The binder, an antibody Fv, covers a mostly helical surface of the bacterial mRNA interferase YoeB, along with a few neighbouring strand and loop residues. All structures and outcomes here are computed from models of the interface, not measured.

Target sequence: MPKIAELRPDLQEYIHVHGLWKKWVKAKSLFENNPFHASLNTELLEPKHRAIYSFRLDKKYRALFVYLGEEVEVFAITKHYRKS

Starting design: VH: EVQLVQSGAEVKKPGASVKVSCKASGYTFTSYVYHWVRQAPGQGLEWIGGIFAESGETYYRRKFQGRVTMTADTSTSTVYMELSSLRSEDTAVYYCARHPIDYDGDIYKFDYWGQGTLVTVSS VL: DVQVTQSPSSLSASVGDRVTITCRSSQSINRLFGFNTLSWYLHKPGKAPQLLIYDISNRASGVPDRFSGSGSGTDFTLTISSLQPEDFATYYCLQNYRGIRTFGQGTKVEIK

Computed backbone of the complex, before any changes:
């Protein structure tokens, strides 16, 4: 099971400042149990050769990550555009 | 009214530890990040680290890693900074500052500060 | 760690003067991945520091419009268009790079 490495301080600040802490805790728990959990909508981003993935924190925010061996490093949190 | 009230001045010997408190009032304590900044005599400001009041997670400047511990007590709306293995160069005024939460934007600022706590380390 | 250099270290000025303080960082501000920014603080002896400018150019609440900030990349400027008696203080820039905060060494603005 993949483990998410400790977040960088700037990402922790972002999560707390935007009221995402509880969503982060839930998404991390879901991810570490099953990265393909439906609510995460985990996907490999283009261009695929860079091996950059994302998972949802909610309808608006996604975490971007890479695999570092058996660990996962989240390196950015971005807003997600909705098209509806 | 937003207030950050710090504990009083401390005099310590080298090798001791000091724990400074910062009590918040007038707002929701857990919606903020708290930072500690010091100023040694004749020197500029130096950032030490921060603590997230909601989660208790901490992060420190590398220089202080291993000597500093920050904690938050939500029941008393108080953050603490403990600095161990004190040296004479740790003599400084220690400030706490808050980092506001702005759910609509990316705002990173220290908008309110405590009054400062003088810590003197002398043999 | 990021290094931040302010210039000048001190200056003497008169009320009404235009004052410019610069801040140079060893790391460029990059907002694509991570939250990197620069702010300015005023500090008077015996008082807590006071926020003037956040996110490079935004004035904090209650800060007069004679204070302005600008810059990009590694170079940033605080300008006081017409110095007032209450503006004699030490000014610090603060860089936030990936959550780690580094103050410049400060610029003392004194009465001429």
């Amino acid at each position: 099971m993949p483990k998410i490495a400790e977040l960088r301080p700037d990402l922790q600040e972002y999560i707390h400042v935007h009221g995402l802490w509880k969503k982060w805790v839930k998404a991390k728990s879901l991810f570490e149990n099953n990265p393909f959990h439906a609510s995460l909508n985990t996907e490999l981003l283009e261009p695929k050769h860079r091996a950059i993935y994302s998972f949802r924190l909610d309808k608006k925010y996604r975490a971007l990550f890479v695999y570092l061996g058996e660990e996962v490093e989240v390196f950015a949190i971005t807003k997600h555009y909705r098209k509806s | 009214e937003v207030q950050l009230v710090q504990s009083g001045a401390e005099v310590k010997k080298p090798g001791a530890s000091v724990k400074v408190s910062c009590k918040a009032s007038g707002y929701t304590f857990t919606s903020y990040v708290y930072h500690w900044v010091r100023q040694a005599p004749g020197q500029g400001l130096e950032w030490i680290g921060g603590i997230f009041a909601e989660s208790g997670e901490t992060y420190y400047r590398r220089k202080f890693q291993g000597r500093v511990t920050m904690t938050a007590d939500t029941s008393t709306s108080t953050v603490y900074m403990e600095l161990s293995s004190l040296r004479s160069e740790d003599t400084a005024v220690y400030y706490c500052a808050r980092h506001p939460i702005d759910y609509d934007g990316d705002i990173y600022k220290f908008d309110y500060w405590g009054q400062g706590t003088l810590v003197t380390v002398s043999s | 760690d990021v290094q931040v250099t302010q210039s000048p270290s001190s200056l003497s000025a008169s009320v009404g003067d235009r004052v410019t303080i610069t801040c140079r960082s060893s790391q460029s501000i990059n907002r694509l991945f991570g939250f990197n920014t620069l702010s300015w603080y005023l500090h008077k002896p015996g008082k807590a520091p006071q926020l003037l400018i956040y996110d490079i150019s935004n004035r904090a609440s209650g800060v007069p419009d004679r204070f302005s900030g600008s810059g990009s990349g590694t170079d940033f400027t605080l300008t006081i268009s017409s110095l007032q008696p209450e503006d004699f203080a030490t000014y610090y820039c603060l860089q936030n790079y990936r959550g780690i905060r580094t103050f410049g060494q400060g610029t003392k603005v004194e009465i001429k």

Binder residues are marked HC (heavy chain) or LC (light chain) and numbered sequentially along each chain; unmarked residues belong to YoeB. Each variant is made from, and compared with, the working design, meaning the best one so far.

## Variant 1

HC Ile101, in CDR-H3, rests against the target's Val17. What does HC I101T do?

Result: Computed binding stays about level, and the working design is unchanged. Threonine only grazes Val17, which suggests that close packing by isoleucine adds little here.

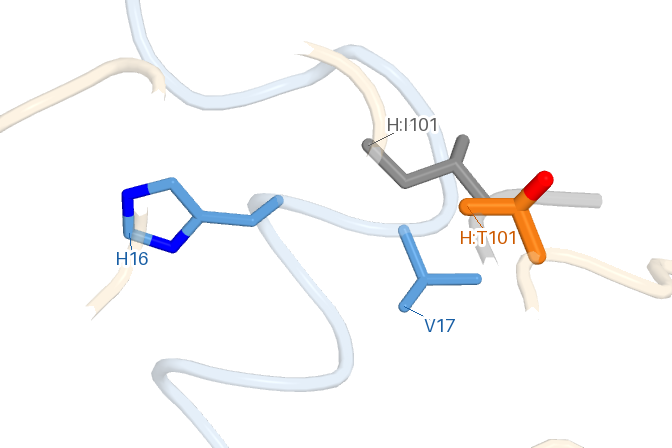
HC I101T near His16 and Val17, with the old side chain gray, the new one orange and target residues blue. Dashes in these pictures mark polar contacts in a single prediction; the description keeps to bonds found in a majority of the models.

## Variant 2

HC Phe52 lies across Gln12, Glu13 and His16, while LC Phe33 meets Phe75 and Ala76. How does HC F52T/LC F33L fare?

Result: It ranks worse, and both phenylalanines stay. No reliable pose emerges. Smaller side chains probably cover these patches less well, though the cost cannot be divided between the changes.

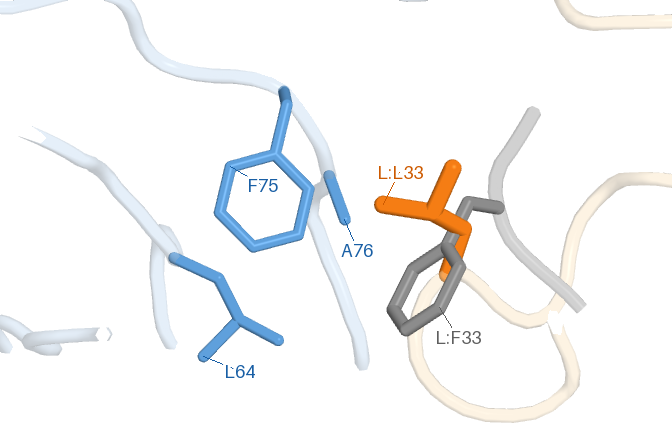
LC F33L beside Leu64, Phe75 and Ala76.

## Variant 3

What follows from HC Y103Q, which replaces a CDR-H3 ring touching Val17 and His18?

Result: The predicted effect is neutral, so tyrosine remains. Glutamine still contacts His18, and its backbone hydrogen-bonds to that of Val17. The ring itself appears dispensable.

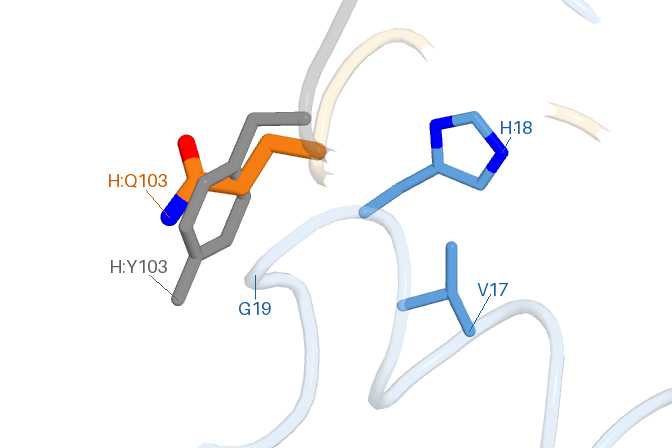
HC Y103Q with Val17, His18 and Gly19.

## Variant 4

HC F52N puts a small amide in place of the CDR-H2 ring covering Gln12, Glu13 and His16. What is the effect?

Result: Computed binding goes down, and the change is dropped. The binder's placement is uncertain, but asparagine plausibly lacks the broad face needed to span this stretch of helix.

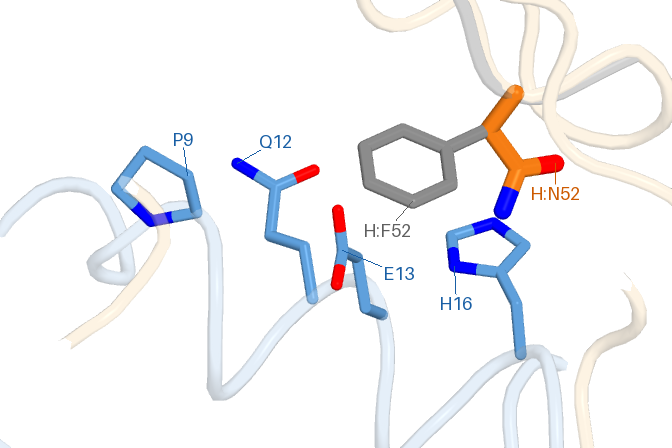
HC F52N laid onto the earlier design's pose, with Pro9, Gln12, Glu13 and His16.

## Variant 5

HC Tyr59, in CDR-H2, touches Pro9 and Glu13 and hydrogen-bonds to the latter; HC Asp102, in CDR-H3, only brushes Val17 and His18. Where does HC Y59Q/HC D102Y rank?

Result: It ranks lower and is set aside. There is no trustworthy structure to inspect. Lost tyrosine contacts, added bulk in CDR-H3 or both could be responsible.

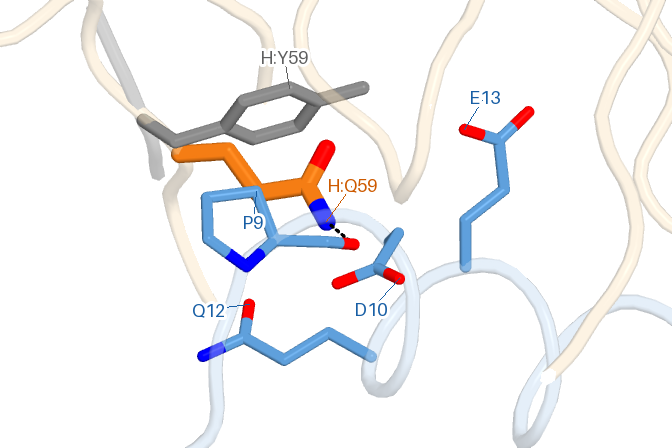
HC Y59Q near Pro9, Asp10, Gln12 and Glu13.

## Variant 6

LC Arg101, in CDR-L3, forms a salt bridge with Glu13. What happens with LC R101Y?

Result: The change is predicted to impair binding, so arginine stays. The pose is unresolved, but a neutral tyrosine cannot supply the charge pairing, which is the likely cost.

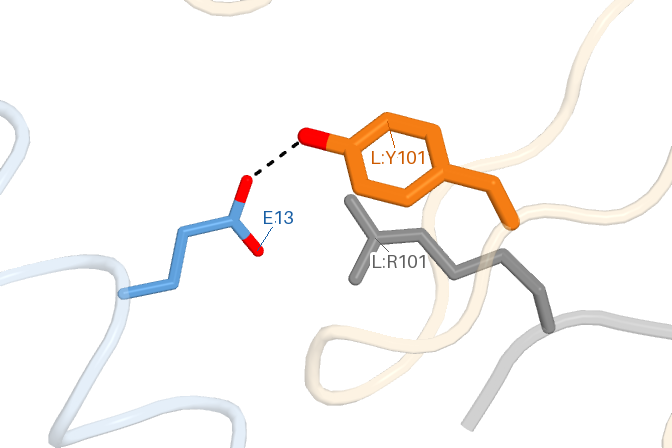
LC R101Y beside Glu13.

## Variant 7

HC I101V trims one carbon from the isoleucine resting on Val17. How does it compare?

Result: It ranks better and becomes the working design. Valine touches both Val17 and His18. Hydrogen bonds appear from HC Glu57 to Gln12, and from the backbones of HC Asp104 and HC Gly105 to Lys79 and His18 respectively, while HC Tyr59 leaves Pro9. In these surroundings, a compact nonpolar side chain may let CDR-H3 settle more favorably.

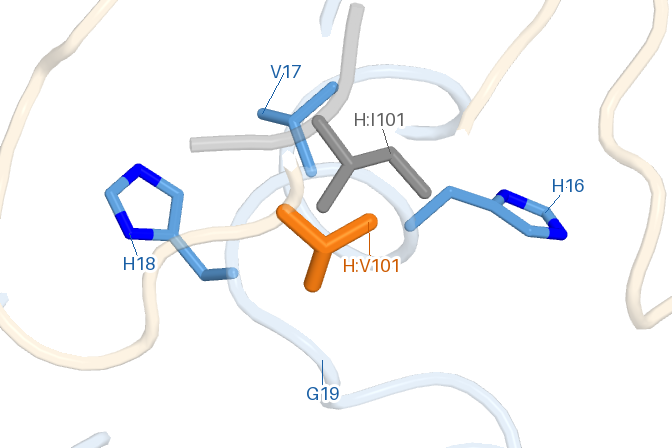
HC I101V with His16, Val17, His18 and Gly19.

## Variant 8

HC Val101 now contacts Val17 and His18, whereas LC Leu38, in CDR-L1, has no consistent target contact. What does HC V101I/LC L38F bring?

Result: The predicted effect is negative, and neither change is kept. Isoleucine meets only Val17, and LC Phe38 finds no steady partner on the target. HC Tyr59 regains Pro9, but CDR-H3 loses contacts with Val17 and Leu20. Undoing the previous change may explain the drop, though LC L38F could contribute.

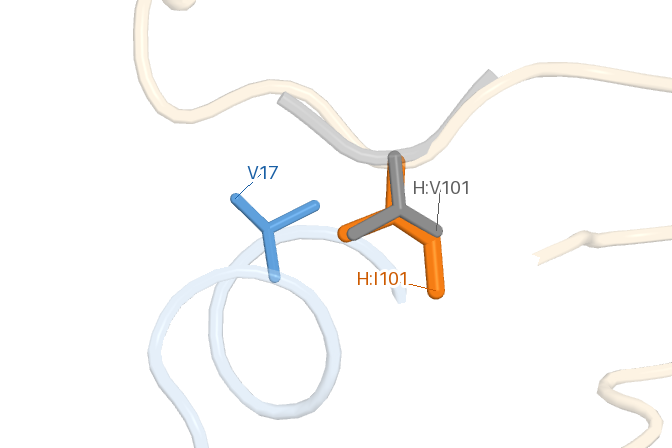
HC V101I near Val17, with the old binder laid onto the new pose.

## Variant 9

HC Ser55, in CDR-H2, sits against His16 and Trp21 and hydrogen-bonds to the histidine. What comes of HC S55L?

Result: Computed binding goes down sharply, and serine is retained. The complex cannot be modelled with confidence. Leucine removes the hydroxyl and is probably too bulky beside the two rings.

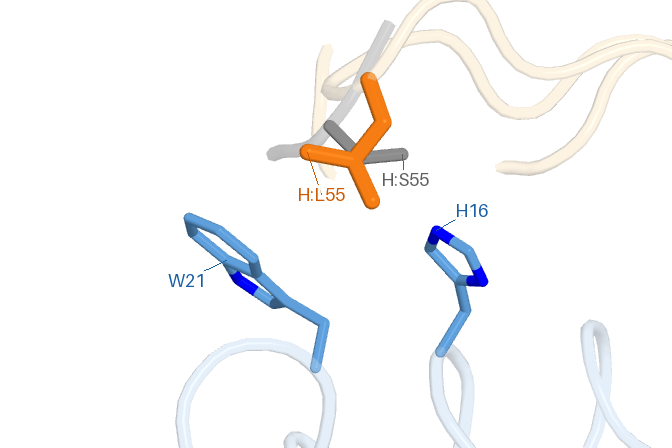
HC S55L beside His16 and Trp21.

## Variant 10

How does the design respond to LC R101A, which shortens the arginine paired with Glu13 to a methyl group?

Result: It ranks far lower, so the change is discarded. No dependable pose is available, but alanine has neither charge nor reach, presumably leaving Glu13 without its positive partner.

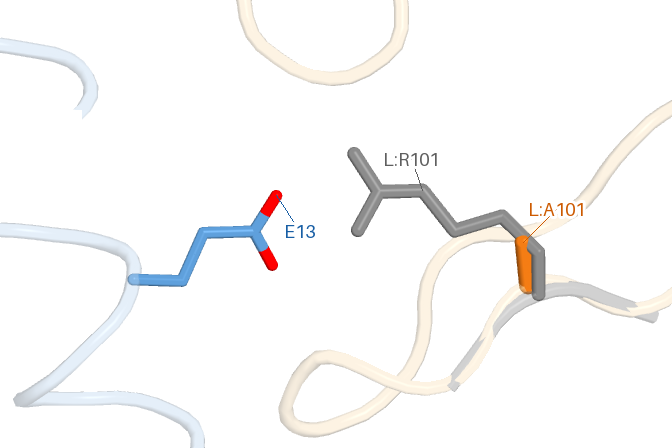
LC R101A laid onto the earlier design's pose, near Glu13.

## Variant 11

In the working design's CDR-H3, HC His99 leans on Val17 and HC Pro100 just skims it. What is the effect of HC H99L/HC P100A?

Result: The pair is predicted to improve binding and is carried forward. Leucine lies against Glu13, while alanine makes no lasting target contact. HC His35 gains a hydrogen bond to Glu13, and HC Tyr59 packs against Pro9 and Glu13, although some contacts with Gln12, Val17 and His18 go. A closer fit around Glu13 may be the reason, but neither change can be credited alone.

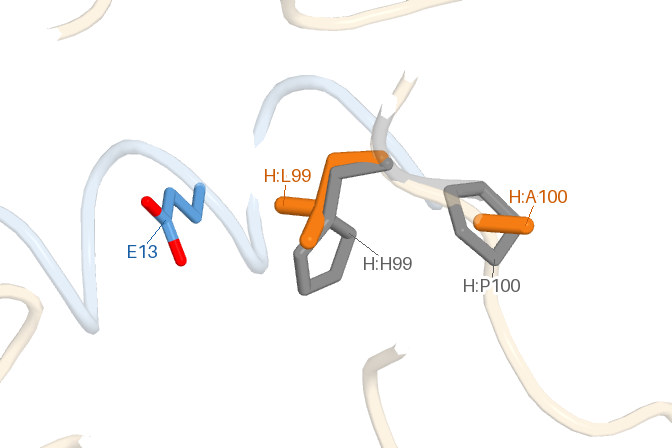
HC H99L/HC P100A near Glu13, with the old binder laid onto the new pose.

## Variant 12

HC F52Y adds a hydroxyl to the ring spanning Gln12, Glu13 and His16. How does it rank?

Result: It ranks worse, leaving phenylalanine in place. Tyrosine keeps those contacts and adds hydrogen bonds to the backbones of Pro9 and Glu13. Packing against Glu13 is gained by HC Tyr108 and lost by HC Tyr59. These contacts do not readily explain the outcome; burying the hydroxyl may cost more than its bonds return.

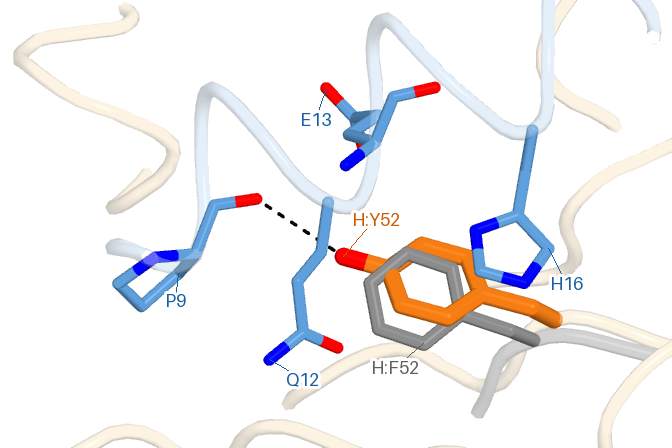
HC F52Y with Pro9, Gln12, Glu13 and His16.

## Variant 13

In CDR-L3, LC Tyr97 has no regular contact with the target, and LC Arg101 pairs with Glu13. What does LC Y97L/LC R101Y do?

Result: The predicted effect is strongly negative, and the working design stands. LC Leu97 also lacks a steady contact. LC Tyr101 touches Glu13 and hydrogen-bonds to it, apparently a poor substitute for the salt bridge. That agrees with variant 6, although LC Y97L may add to the loss.

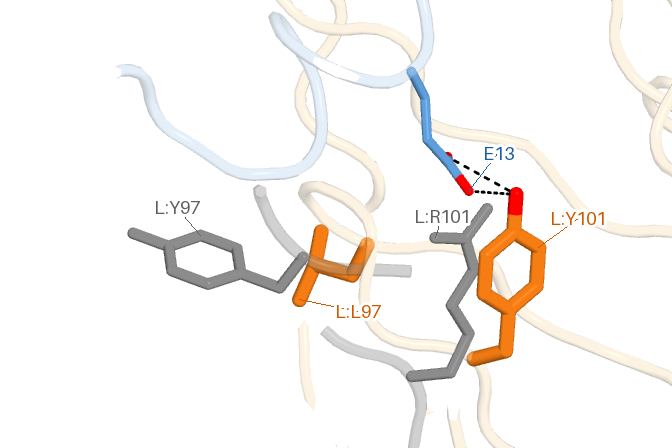
LC Y97L/LC R101Y with Glu13.

## Variant 14

With HC Leu99 and HC Ala100 now preceding it, HC Val101 rests on Val17. What happens with HC V101I alone?

Result: The ranking hardly moves, and valine stays. Isoleucine keeps the Val17 contact, and HC Tyr108 picks up Tyr14. Valine's earlier advantage seems to depend on the surrounding loop.

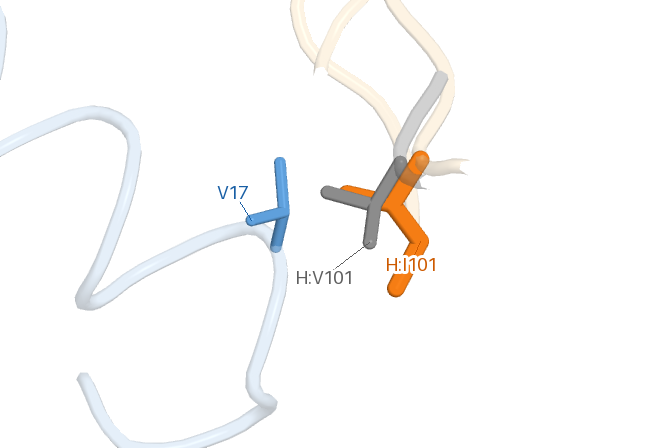
HC V101I beside Val17.

## Variant 15

LC Gly99, in CDR-L3, lightly touches Pro9, Asp10 and Glu13. How does LC G99L fare?

Result: It ranks far worse, so glycine is kept. Modelling yields no clear arrangement of the complex. There may be no room for leucine so near the helix, or the loop may need a backbone shape that glycine adopts more easily.

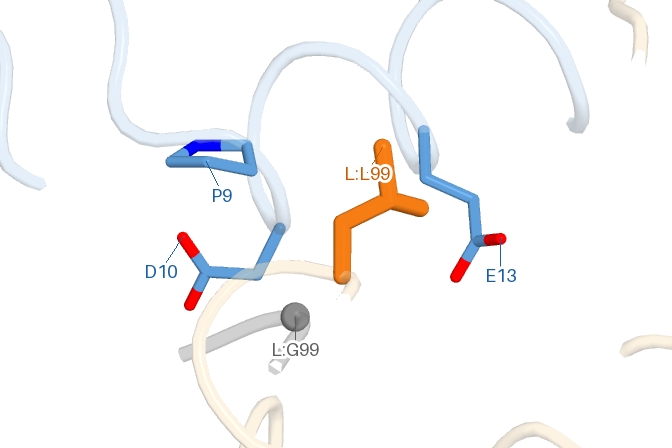
LC G99L near Pro9, Asp10 and Glu13.

## Variant 16

LC Arg98 lies against the similarly charged Arg8 and shares a backbone hydrogen bond with Asp10. What does reversing its charge with LC R98D do?

Result: Computed binding is essentially unchanged, and the variant is not adopted. Aspartate forms a salt bridge with Arg8 but sits near the negative Asp10, so one repulsion may simply replace another. New contacts from HC Tyr108 to Glu13 and Tyr14 bring no evident net gain.

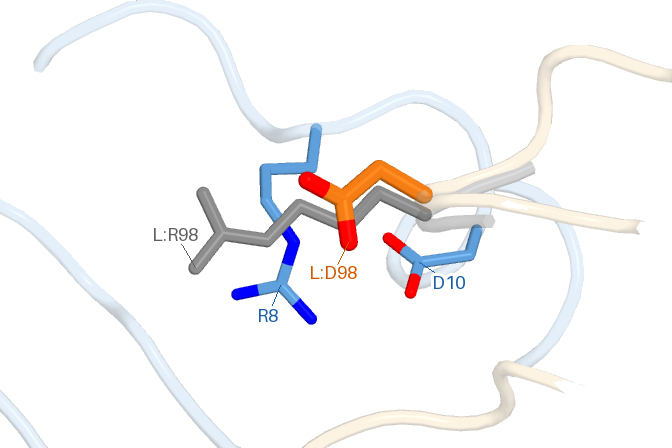
LC R98D with Arg8 and Asp10.

## Variant 17

HC Phe52 covers Gln12, Glu13 and His16, and HC Tyr108, in CDR-H3, meets Val17. What follows from HC F52K/HC Y108N?

Result: Together they are predicted to impair binding severely, and both are dropped. Lysine retains only His16, and asparagine has no stable target contact. The binder shifts, making other contacts with His16 and Val17 while HC Glu54 loses Trp21 and HC Ser55 loses His16. Removing both rings probably unseats it, though their shares are unknown.

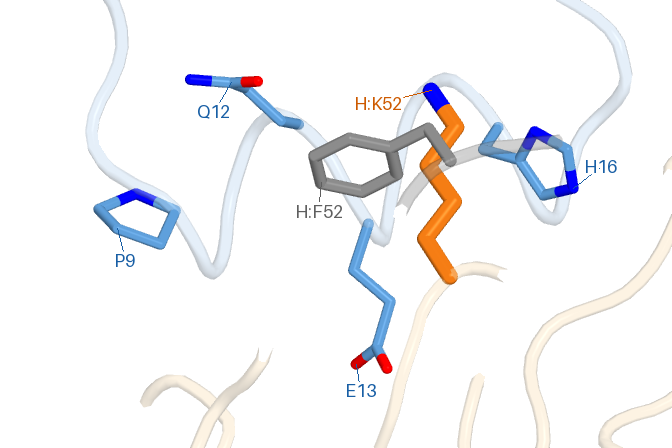
HC F52K near Pro9, Gln12, Glu13 and His16.

## Variant 18

HC Y108F removes the hydroxyl from the ring touching Val17. What is the outcome?

Result: Computed binding goes up, and this becomes the working design. Phenylalanine lies against Glu13 and Tyr14, while LC Arg98 loses its backbone hydrogen bond with Asp10. Without a hydroxyl to accommodate, the ring may sit more comfortably on the helix.

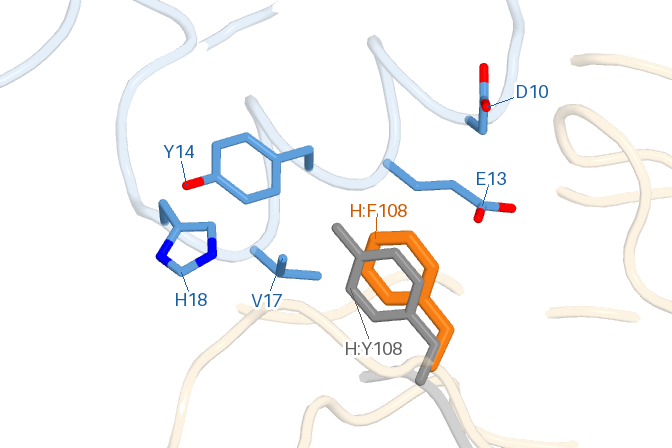
HC Y108F with Asp10, Glu13, Tyr14, Val17 and His18.

## What the predictions favor

Variant 18 is the best design overall. It carries HC H99L/HC P100A/HC I101V/HC Y108F, all in CDR-H3, ranks far higher than the start and has a confidently predicted interface.

Final design: VH: EVQLVQSGAEVKKPGASVKVSCKASGYTFTSYVYHWVRQAPGQGLEWIGGIFAESGETYYRRKFQGRVTMTADTSTSTVYMELSSLRSEDTAVYYCARLAVDYDGDIFKFDYWGQGTLVTVSS VL: DVQVTQSPSSLSASVGDRVTITCRSSQSINRLFGFNTLSWYLHKPGKAPQLLIYDISNRASGVPDRFSGSGSGTDFTLTISSLQPEDFATYYCLQNYRGIRTFGQGTKVEIK

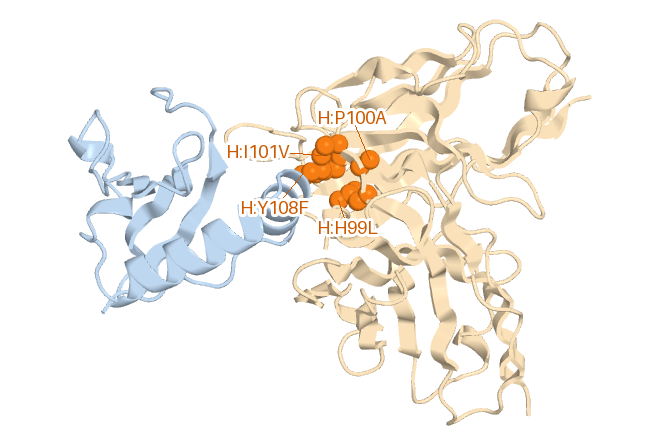
The whole final complex, with YoeB pale blue, the binder pale orange and side chains that differ from the start as orange spheres.

The predictions favor a binder that surrounds Glu13. LC Arg101 supplies the positive charge, HC His35 and HC Tyr59 supply hydrogen bonds, and HC Phe52, HC Leu99 and HC Phe108 provide nonpolar packing. At HC positions 52 and 108, phenylalanine ranks above tyrosine. Further out, LC Phe33 covers Leu64, Phe75 and Ala76, and LC Phe35 covers Asp10, Leu11 and Tyr14, though neither ring is tested alone.

Small residues are favored at HC Ser55, beside His16 and Trp21, and at LC Gly99. Valine suits HC position 101 against Val17, with isoleucine comparable once the neighbouring residues change. HC position 103 tolerates glutamine, and LC position 98 accepts either charge.

The models argue against removing the charge of LC Arg101, putting a bulky leucine at HC position 55 or LC position 99, and replacing HC Phe52 with something smaller or more polar, even when the replacement offers extra hydrogen bonds.